A binder for this HEAT repeat domain-containing protein from a Dehalococcoidia bacterium faced a mixed chemical problem. The largely helical site exposed hydrophobic side chains, which favor burial, among charged ones, which are costly to remove from water without a partner. A nanobody was changed stepwise against this surface, each variant being compared with the template, meaning the best design up to that point. Nothing here was measured; the structures and outcomes were all computed.

Target sequence: MKDIAELTKQLGEKDSGMRRSAAELLGSTADETVIDALIPVLKDENRFVRQEAVLALKKIGGSRAAEHLTQALNTEKNEFVRDFIKMALERLQSKESASS

Starting nanobody: QVQLQESGGGLVQAGGSLRLSCAVSGSISSILGVGWYRQAPGKQREFVASIFSDGKIIYRDSVKGRFTISRDNAKNTVYLQMNSLKPEDTAVYYCNAAEGPEAPADPDGTYWGQGTQVTVSS

A model of the two together, with the target as the first chain:
Amino acid sequence: MKDIAELTKQLGEKDSGMRRSAAELLGSTADETVIDALIPVLKDENRFVRQEAVLALKKIGGSRAAEHLTQALNTEKNEFVRDFIKMALERLQSKESASS
Amino acid sequence: QVQLQESGGGLVQAGGSLRLSCAVSGSISSILGVGWYRQAPGKQREFVASIFSDGKIIYRDSVKGRFTISRDNAKNTVYLQMNSLKPEDTAVYYCNAAEGPEAPADPDGTYWGQGTQVTVSS
């Protein structure tokens, strides 16, 4: 199993399938330290890679993930990726409200 | 370089089933994923389901449990099995494919099918 450093390097691969897979696996670590690696992936040229980064940040959760998803919504033009961001933010903000 | 051909739409009563097909041809080795979208009259086009080259599947919440997306690699065809159909599912359904950044012309580019009408009567 690749570690976080190897997966982060994979986020720079030429093959978009490899970048998407790395984003998915990083999200599965449930480790807030990977958020920094996922932030640039929100601007990946391939929309499915961007969608996976959104899902990964939703899975990791936390206020940092929500903050960066909000920023991504300001710049994302693809309506389907925007829908994924909105759903992730609703989930994360709902959990934050319920917890307090 | 990628061609999508949809089929399987039609008229069905509520509670019924339909199976949509999306045949993918051309430079298919570069396809990251294939998805289904739908657009009802007067509404924005919305995501329904997608299947990635590695087999990962994503569904819109409102169709999860009722719709199943699958792929036949031998036929290069993606299917959307739609069960327990409701009048709210009435829309034109579009197949969509996206290539990785190695694709010609447009790195965020997608290929769309012509659409197939699904009508669910009450």

Numbering is sequential along each chain and follows no antibody scheme. Residues belong to the binder unless identified as the target's.

## Step 1: Positions 32 and 96

Leu32 to Lys was combined with Asn96 to Asp. Leu32, in CDR1, lay against target Ser16 and Phe48, while Asn96, in CDR3, hydrogen-bonded to target Arg47. Compared with the template, the pair produced looser predicted binding and was discarded.

The variant could not be placed reliably, so its contacts were unknown. A charge beside an aromatic patch may have been costly, but either change could have been responsible.

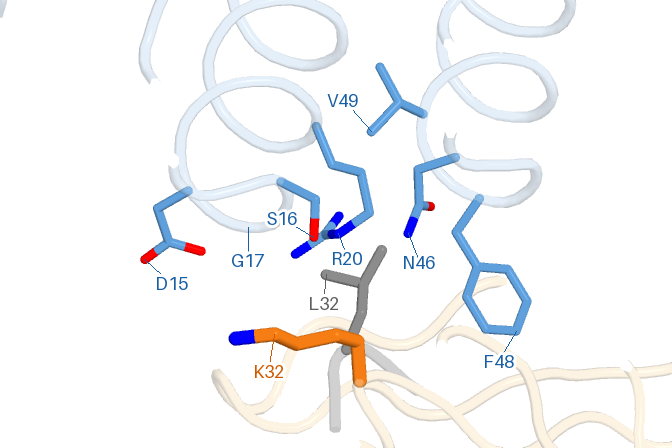
Leu32 to Lys, with the old side chain gray, the new one orange, and target Asp15, Ser16, Gly17, Arg20, Asn46, Phe48 and Val49 blue. Here and below, any dashes link polar atoms that lie close in one sampled model; the text counts only contacts that most of the models share.

## Step 2: Positions 33 and 54

Gly33 to Lys in CDR1 accompanied Asp54 to Glu in CDR2. Gly33 grazed target Phe48, and Asp54 formed a salt bridge with target Arg20 near the like charge of target Glu24. Introducing both gave a decline in predicted binding, and the template stood.

Again no dependable binding geometry emerged. Either longer side chain might have crowded the interface.

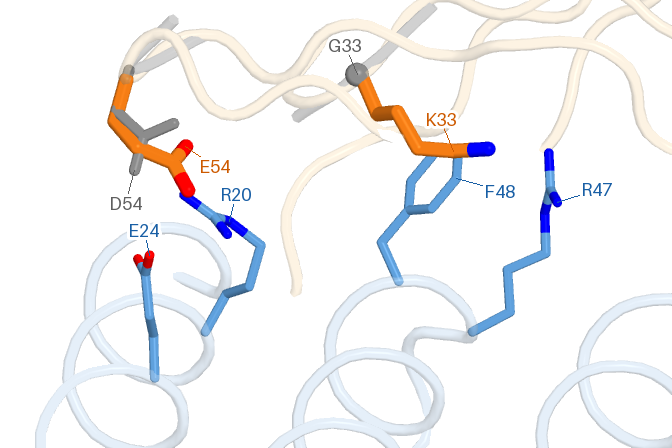
Gly33 to Lys and Asp54 to Glu, superimposed on the template's pose, with target Arg20, Glu24, Arg47 and Phe48.

## Step 3: Position 33

Gly33 to Val altered the same glycine at the edge of target Phe48. For predicted binding, the change was beneficial, and the variant became the template.

Val33 packed against the ring, suggesting that a compact hydrophobic group filled space that glycine had left empty. The binder also shifted. Phe47 reached target Met87 and Glu102 approached the like charge of target Asp15, while Leu32 left target Ser16, Arg45 left target Phe80, and Tyr37 lost its hydrogen bond to target Arg47.

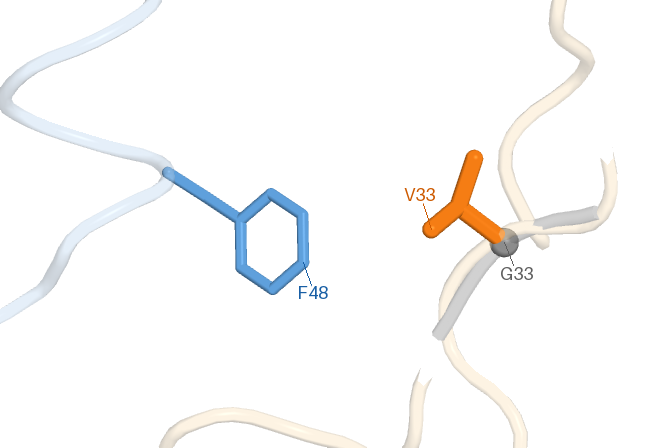
Gly33 to Val beside target Phe48, with the earlier binder superimposed on the new pose.

## Step 4: Positions 32 and 110

Leu32 to Ile was paired with Thr110 to Val in CDR3. The old residues rested on target Phe48 and Phe80, respectively. The substitutions were roughly neutral with respect to computed affinity and were not retained.

Each new side chain kept its predecessor's aromatic partner, and the close match in size probably explained the result.

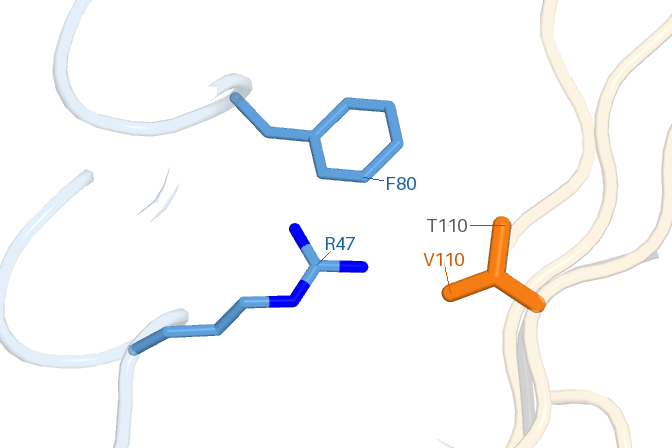
Thr110 to Val, with target Arg47 and Phe80.

## Step 5: Positions 32 and 52

Leu32 to Ile recurred, now with Phe52 to Val in CDR2. Both old residues touched target Phe48, and Phe52 also lay against target Arg20. Modelled binding deteriorated, so the template was kept.

Neither new residue held a persistent contact. Because Ile32 had been tolerated in step 4, removal of the large ring at 52 was the likelier cause.

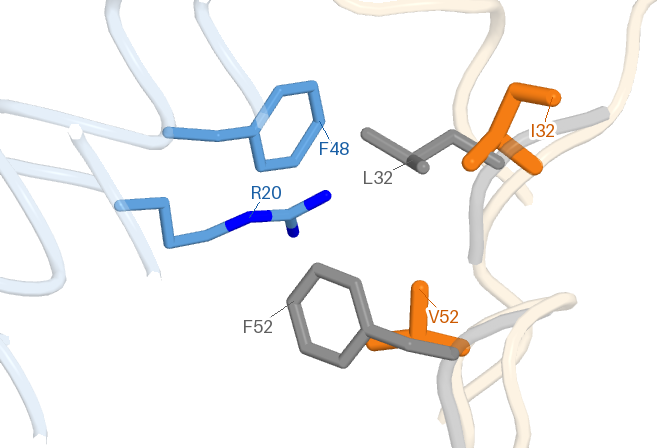
Leu32 to Ile and Phe52 to Val, with target Arg20 and Phe48.

## Step 6: Positions 96 and 101

Asn96 to Leu and Pro101 to Asp both altered CDR3. Asn96 now only brushed target Phe80, as Pro101 did target Ser16 and Asn46. Incorporating them did not appreciably alter predicted affinity, and neither was carried forward.

Leu96 packed against target Phe80, Asp101 found no lasting partner, and Glu102 no longer lay near target Asp15. These differences may have been small or may have cancelled.

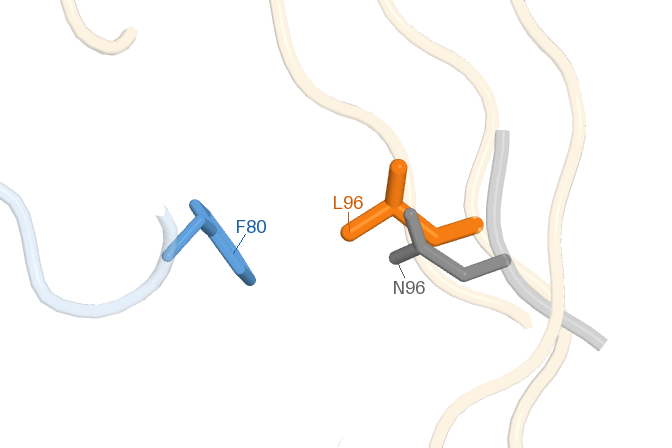
Asn96 to Leu, with target Phe80.

## Step 7: Position 100

Gly100 to Glu added a side chain at a CDR3 position that had no consistent target contact. Compared with the template, it produced tighter predicted binding and was adopted.

Glu100 formed a salt bridge with target Arg20 and hydrogen bonds with target Ser16 and Asn46. These partners probably repaid the cost of taking the carboxylate out of water. Along the loop, Pro104 met target Glu45, Asp108 hydrogen-bonded to target Asn78, and Glu102 was no longer close to target Asp15.

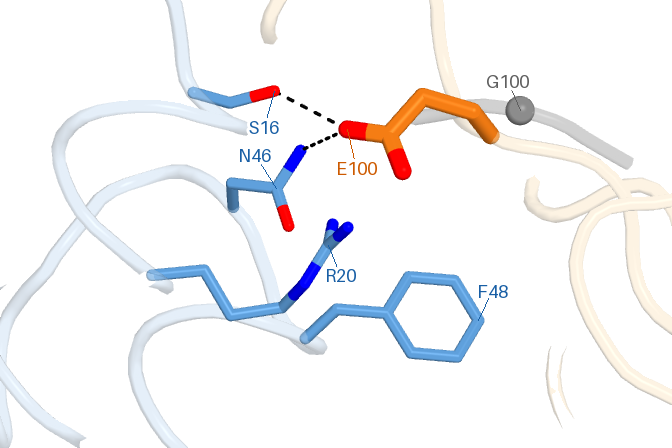
Gly100 to Glu, with target Ser16, Arg20, Asn46 and Phe48.

## Step 8: Positions 56 and 106

Lys56 to Arg in CDR2 came with Asp106 to Tyr in CDR3. Lys56 formed salt bridges with target Glu24 and Glu52, packing against the former, whereas Asp106 had no regular partner. Introducing both gave an improvement in predicted binding, and both entered the template.

Arg56 kept the same partners, and Tyr106 remained unengaged. Ala98 gained contact with target Phe48 and Pro101 with target Asn46, while Gln44, Arg60 and Asn96 parted from target Lys86, Glu90 and Phe80, respectively. Arginine's broad guanidinium group may have spanned the carboxylates better, although this step could not apportion the credit.

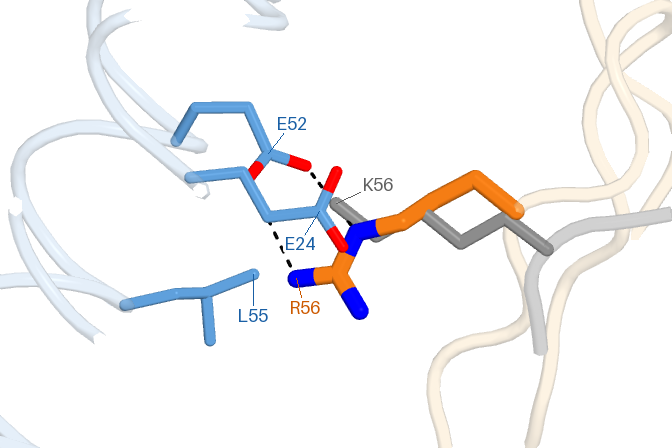
Lys56 to Arg, with target Glu24, Glu52 and Leu55.

## Step 9: Positions 105 and 110

Ala105 to Pro was combined with Thr110 to Asp. Ala105, in CDR3, had no stable contact, and Thr110 by now only skimmed target Arg47 and Phe80. For modelled binding, the pair was beneficial, and both were kept.

Asp110 formed a salt bridge with target Arg47, and framework Asp61 came against target Met87. The new charge pair was a plausible cause, but Pro105, although it did not engage the target, could have helped by stiffening the loop.

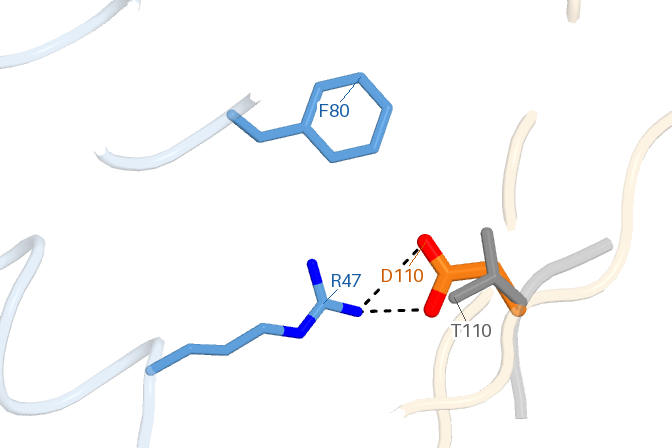
Thr110 to Asp, with target Arg47 and Phe80.

## Step 10: Position 52

Phe52 to Asn replaced the ring lying against target Arg20 and Phe48. The substitution reduced predicted affinity and was rejected.

Asn52 maintained neither contact. This single change supported the inference from step 5 that a short side chain could not replace a broad aromatic face.

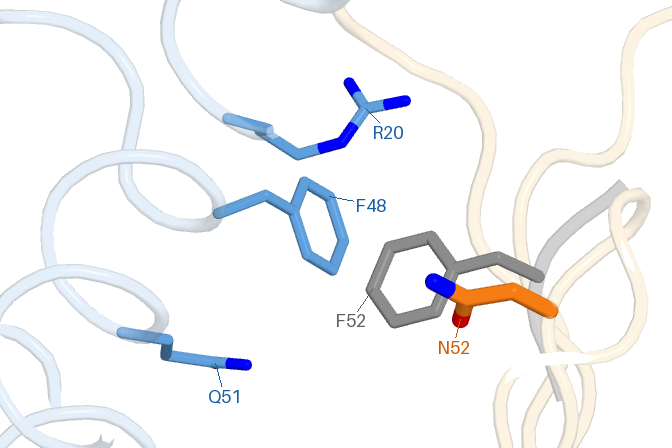
Phe52 to Asn, with target Arg20, Phe48 and Gln51.

## Step 11: Position 110

Asp110 to Trp exchanged the carboxylate paired with target Arg47 for an indole. Computed binding deteriorated sharply, and Asp110 stayed.

Trp110 packed against target Arg47 and Phe80, but the salt bridge was gone, as were the contacts of Asp61 with target Met87 and Pro101 with target Asn46. Packing apparently could not replace charge pairing, and the bulk may have disturbed the wider fit.

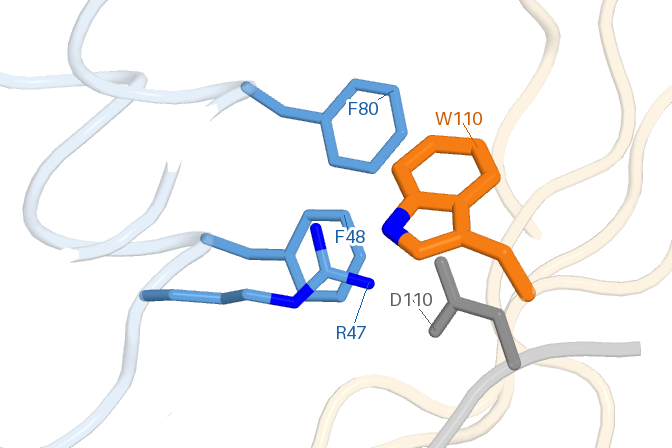
Asp110 to Trp, with target Arg47, Phe48 and Phe80.

## Step 12: Position 56

Arg56 to Lys restored the original residue where arginine bridged target Glu24 and Glu52. Compared with the template, it produced looser predicted binding and was dropped.

Lys56 still touched target Glu24 but formed a salt bridge only with target Glu52. Since Tyr106 was unchanged, the comparison isolated an advantage for arginine, probably its ability to hold both acids more consistently.

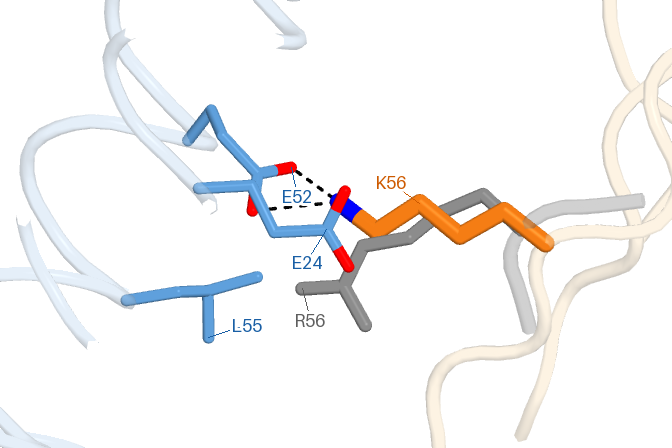
Arg56 to Lys, with target Glu24, Glu52 and Leu55.

## Step 13: Position 34

Val34 to Thr altered a CDR1 residue with no sustained target contact. Introducing it gave a decline in predicted binding, so valine remained.

Thr34 was equally unengaged, and the contacts did not explain the result. A hydroxyl might have unsettled the nanobody's own packing.

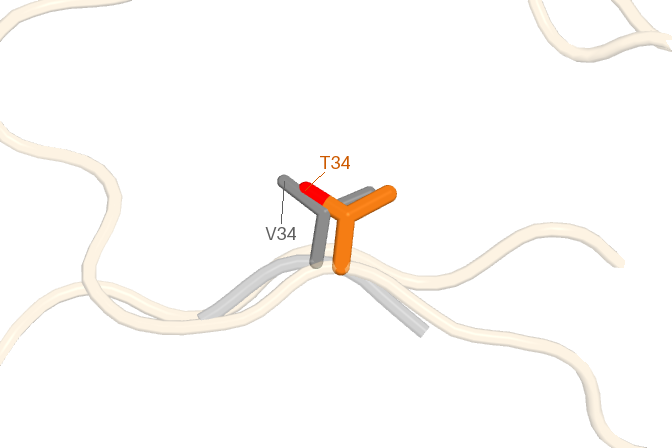
Val34 to Thr, with no target residue near enough to be shown.

## Step 14: Positions 52 and 58

Phe52 to His and Ile58 to Leu both fell in CDR2. Phe52 contacted target Arg20 and Phe48, and Ile58 contacted target Leu55 and Phe84. For predicted binding, the pair was very harmful and was not kept.

His52 retained target Arg20 but lost target Phe48, whereas Leu58 preserved both partners. Target Met87 gained contact with Phe47 and lost it with Asp61. The missing aromatic contact echoed the earlier replacements at 52, although altered branching at 58 could have contributed.

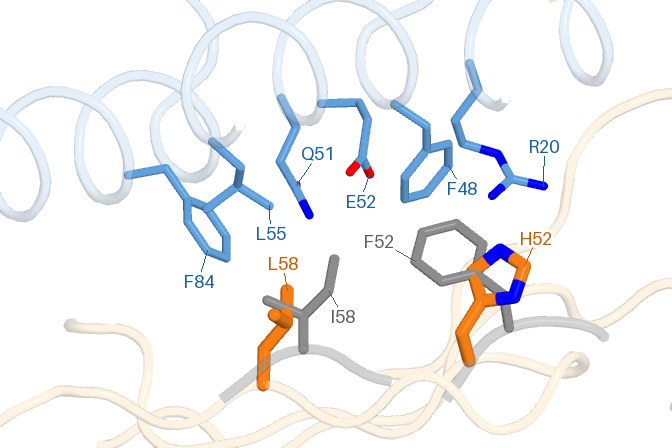
Phe52 to His and Ile58 to Leu, with target Arg20, Phe48, Gln51, Glu52, Leu55 and Phe84.

## Step 15: Positions 32 and 110

Leu32 to Gln accompanied Asp110 to Phe. Leu32 now rested against target Arg20 and Phe48, and Asp110 paired with target Arg47. The substitutions reduced computed affinity, leaving the template unchanged.

Gln32 scarcely reached target Phe48, Phe110 lay against target Phe80 with no salt bridge, and Asp61 left target Met87. Poorer hydrophobic packing at 32 and the lost charge at 110 were both plausible causes.

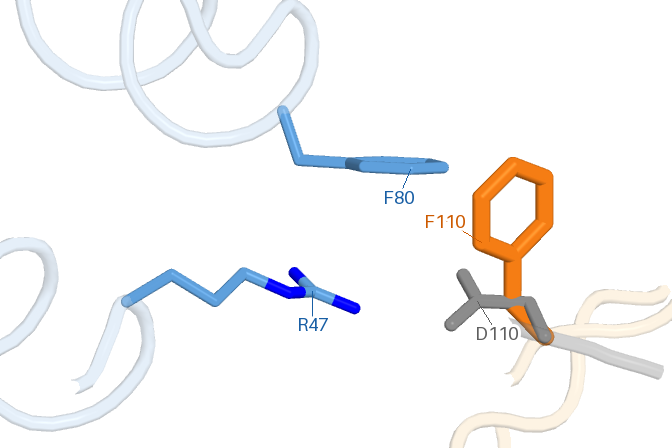
Asp110 to Phe, with target Arg47 and Phe80.

## Step 16: Positions 56 and 108

Arg56 to Pro was combined with Asp108 to Ala. Arg56 bridged target Glu24 and Glu52, while Asp108 packed and formed a salt bridge with target Arg47 and hydrogen-bonded to target Asn78. Predicted binding deteriorated greatly, and the variant was discarded.

No trustworthy complex was obtained. Both changes removed charged partners, and proline may also have distorted the CDR2 backbone, but their effects could not be separated.

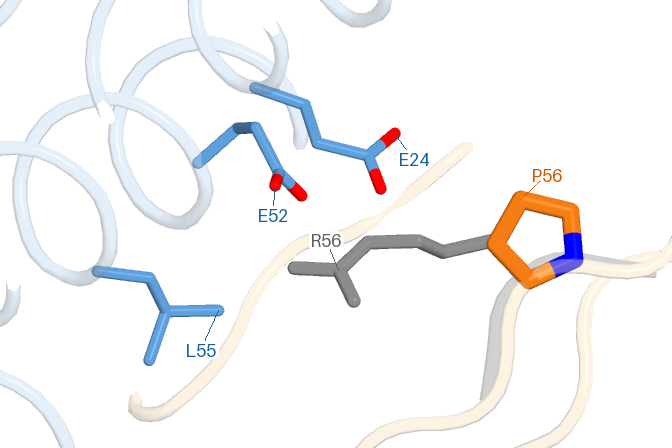
Arg56 to Pro, superimposed on the template's pose, with target Glu24, Glu52 and Leu55.

## Step 17: Positions 101 and 110

Pro101 to Val came with Asp110 to Asn. Pro101 lay against target Asn46 and Phe48, and Asp110 paired with target Arg47. Incorporating them reduced predicted affinity, and neither was retained.

Val101 only grazed target Asn46. Asn110 touched target Phe80 and offered target Arg47 a hydrogen bond in place of the salt bridge. Elsewhere, Arg56 added packing against target Glu52, and Asp61 left target Met87. Because asparagine resembles aspartate in size, the result suggested that charge mattered, though losing the proline may also have counted.

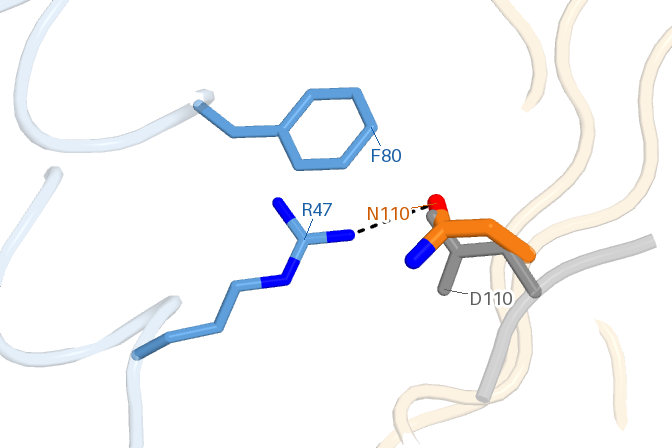
Asp110 to Asn, with target Arg47 and Phe80.

## The resulting design

The best design was the template established in step 9, whose predicted binding was far better than that of the starting nanobody. It carried Gly33 to Val, Lys56 to Arg, Gly100 to Glu, Ala105 to Pro, Asp106 to Tyr and Thr110 to Asp, and its interface was modelled with confidence.

Final sequence: QVQLQESGGGLVQAGGSLRLSCAVSGSISSILVVGWYRQAPGKQREFVASIFSDGRIIYRDSVKGRFTISRDNAKNTVYLQMNSLKPEDTAVYYCNAAEEPEAPPYPDGDYWGQGTQVTVSS

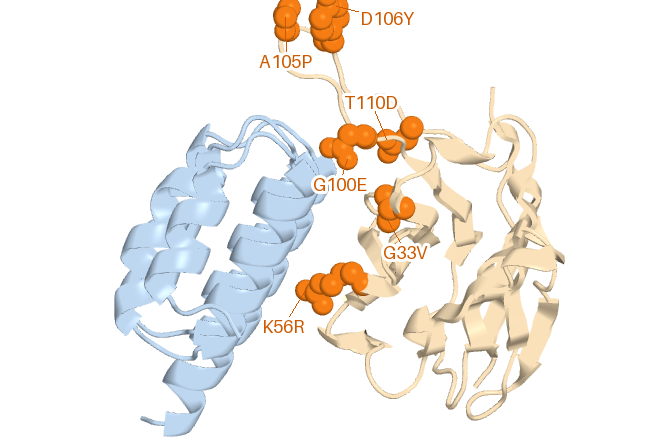
The final complex, with the target pale blue, the binder pale orange, and side chains that differ from the start as orange spheres.

The predictions favored hydrophobic cover for target Phe48, with valine at 33 and phenylalanine at 52, supported by Leu32, Ala98 and Pro101. Framework Tyr37 and Trp112 covered target Phe80, and Phe47 and Ile58 covered target Phe84, although none of these was varied alone.

Around this packing they favored complementary charges: glutamate at 100 for target Arg20 and its polar neighbors, arginine at 56 for target Glu24 and Glu52, and aspartates at 108 and 110 for target Arg47. The evidence for Asp108 came only from its contacts and a paired change.

They disfavored smaller or polar residues at 52, lysine in place of arginine at 56, threonine at 34, and the exchange of the charge at 110 for aromatic bulk.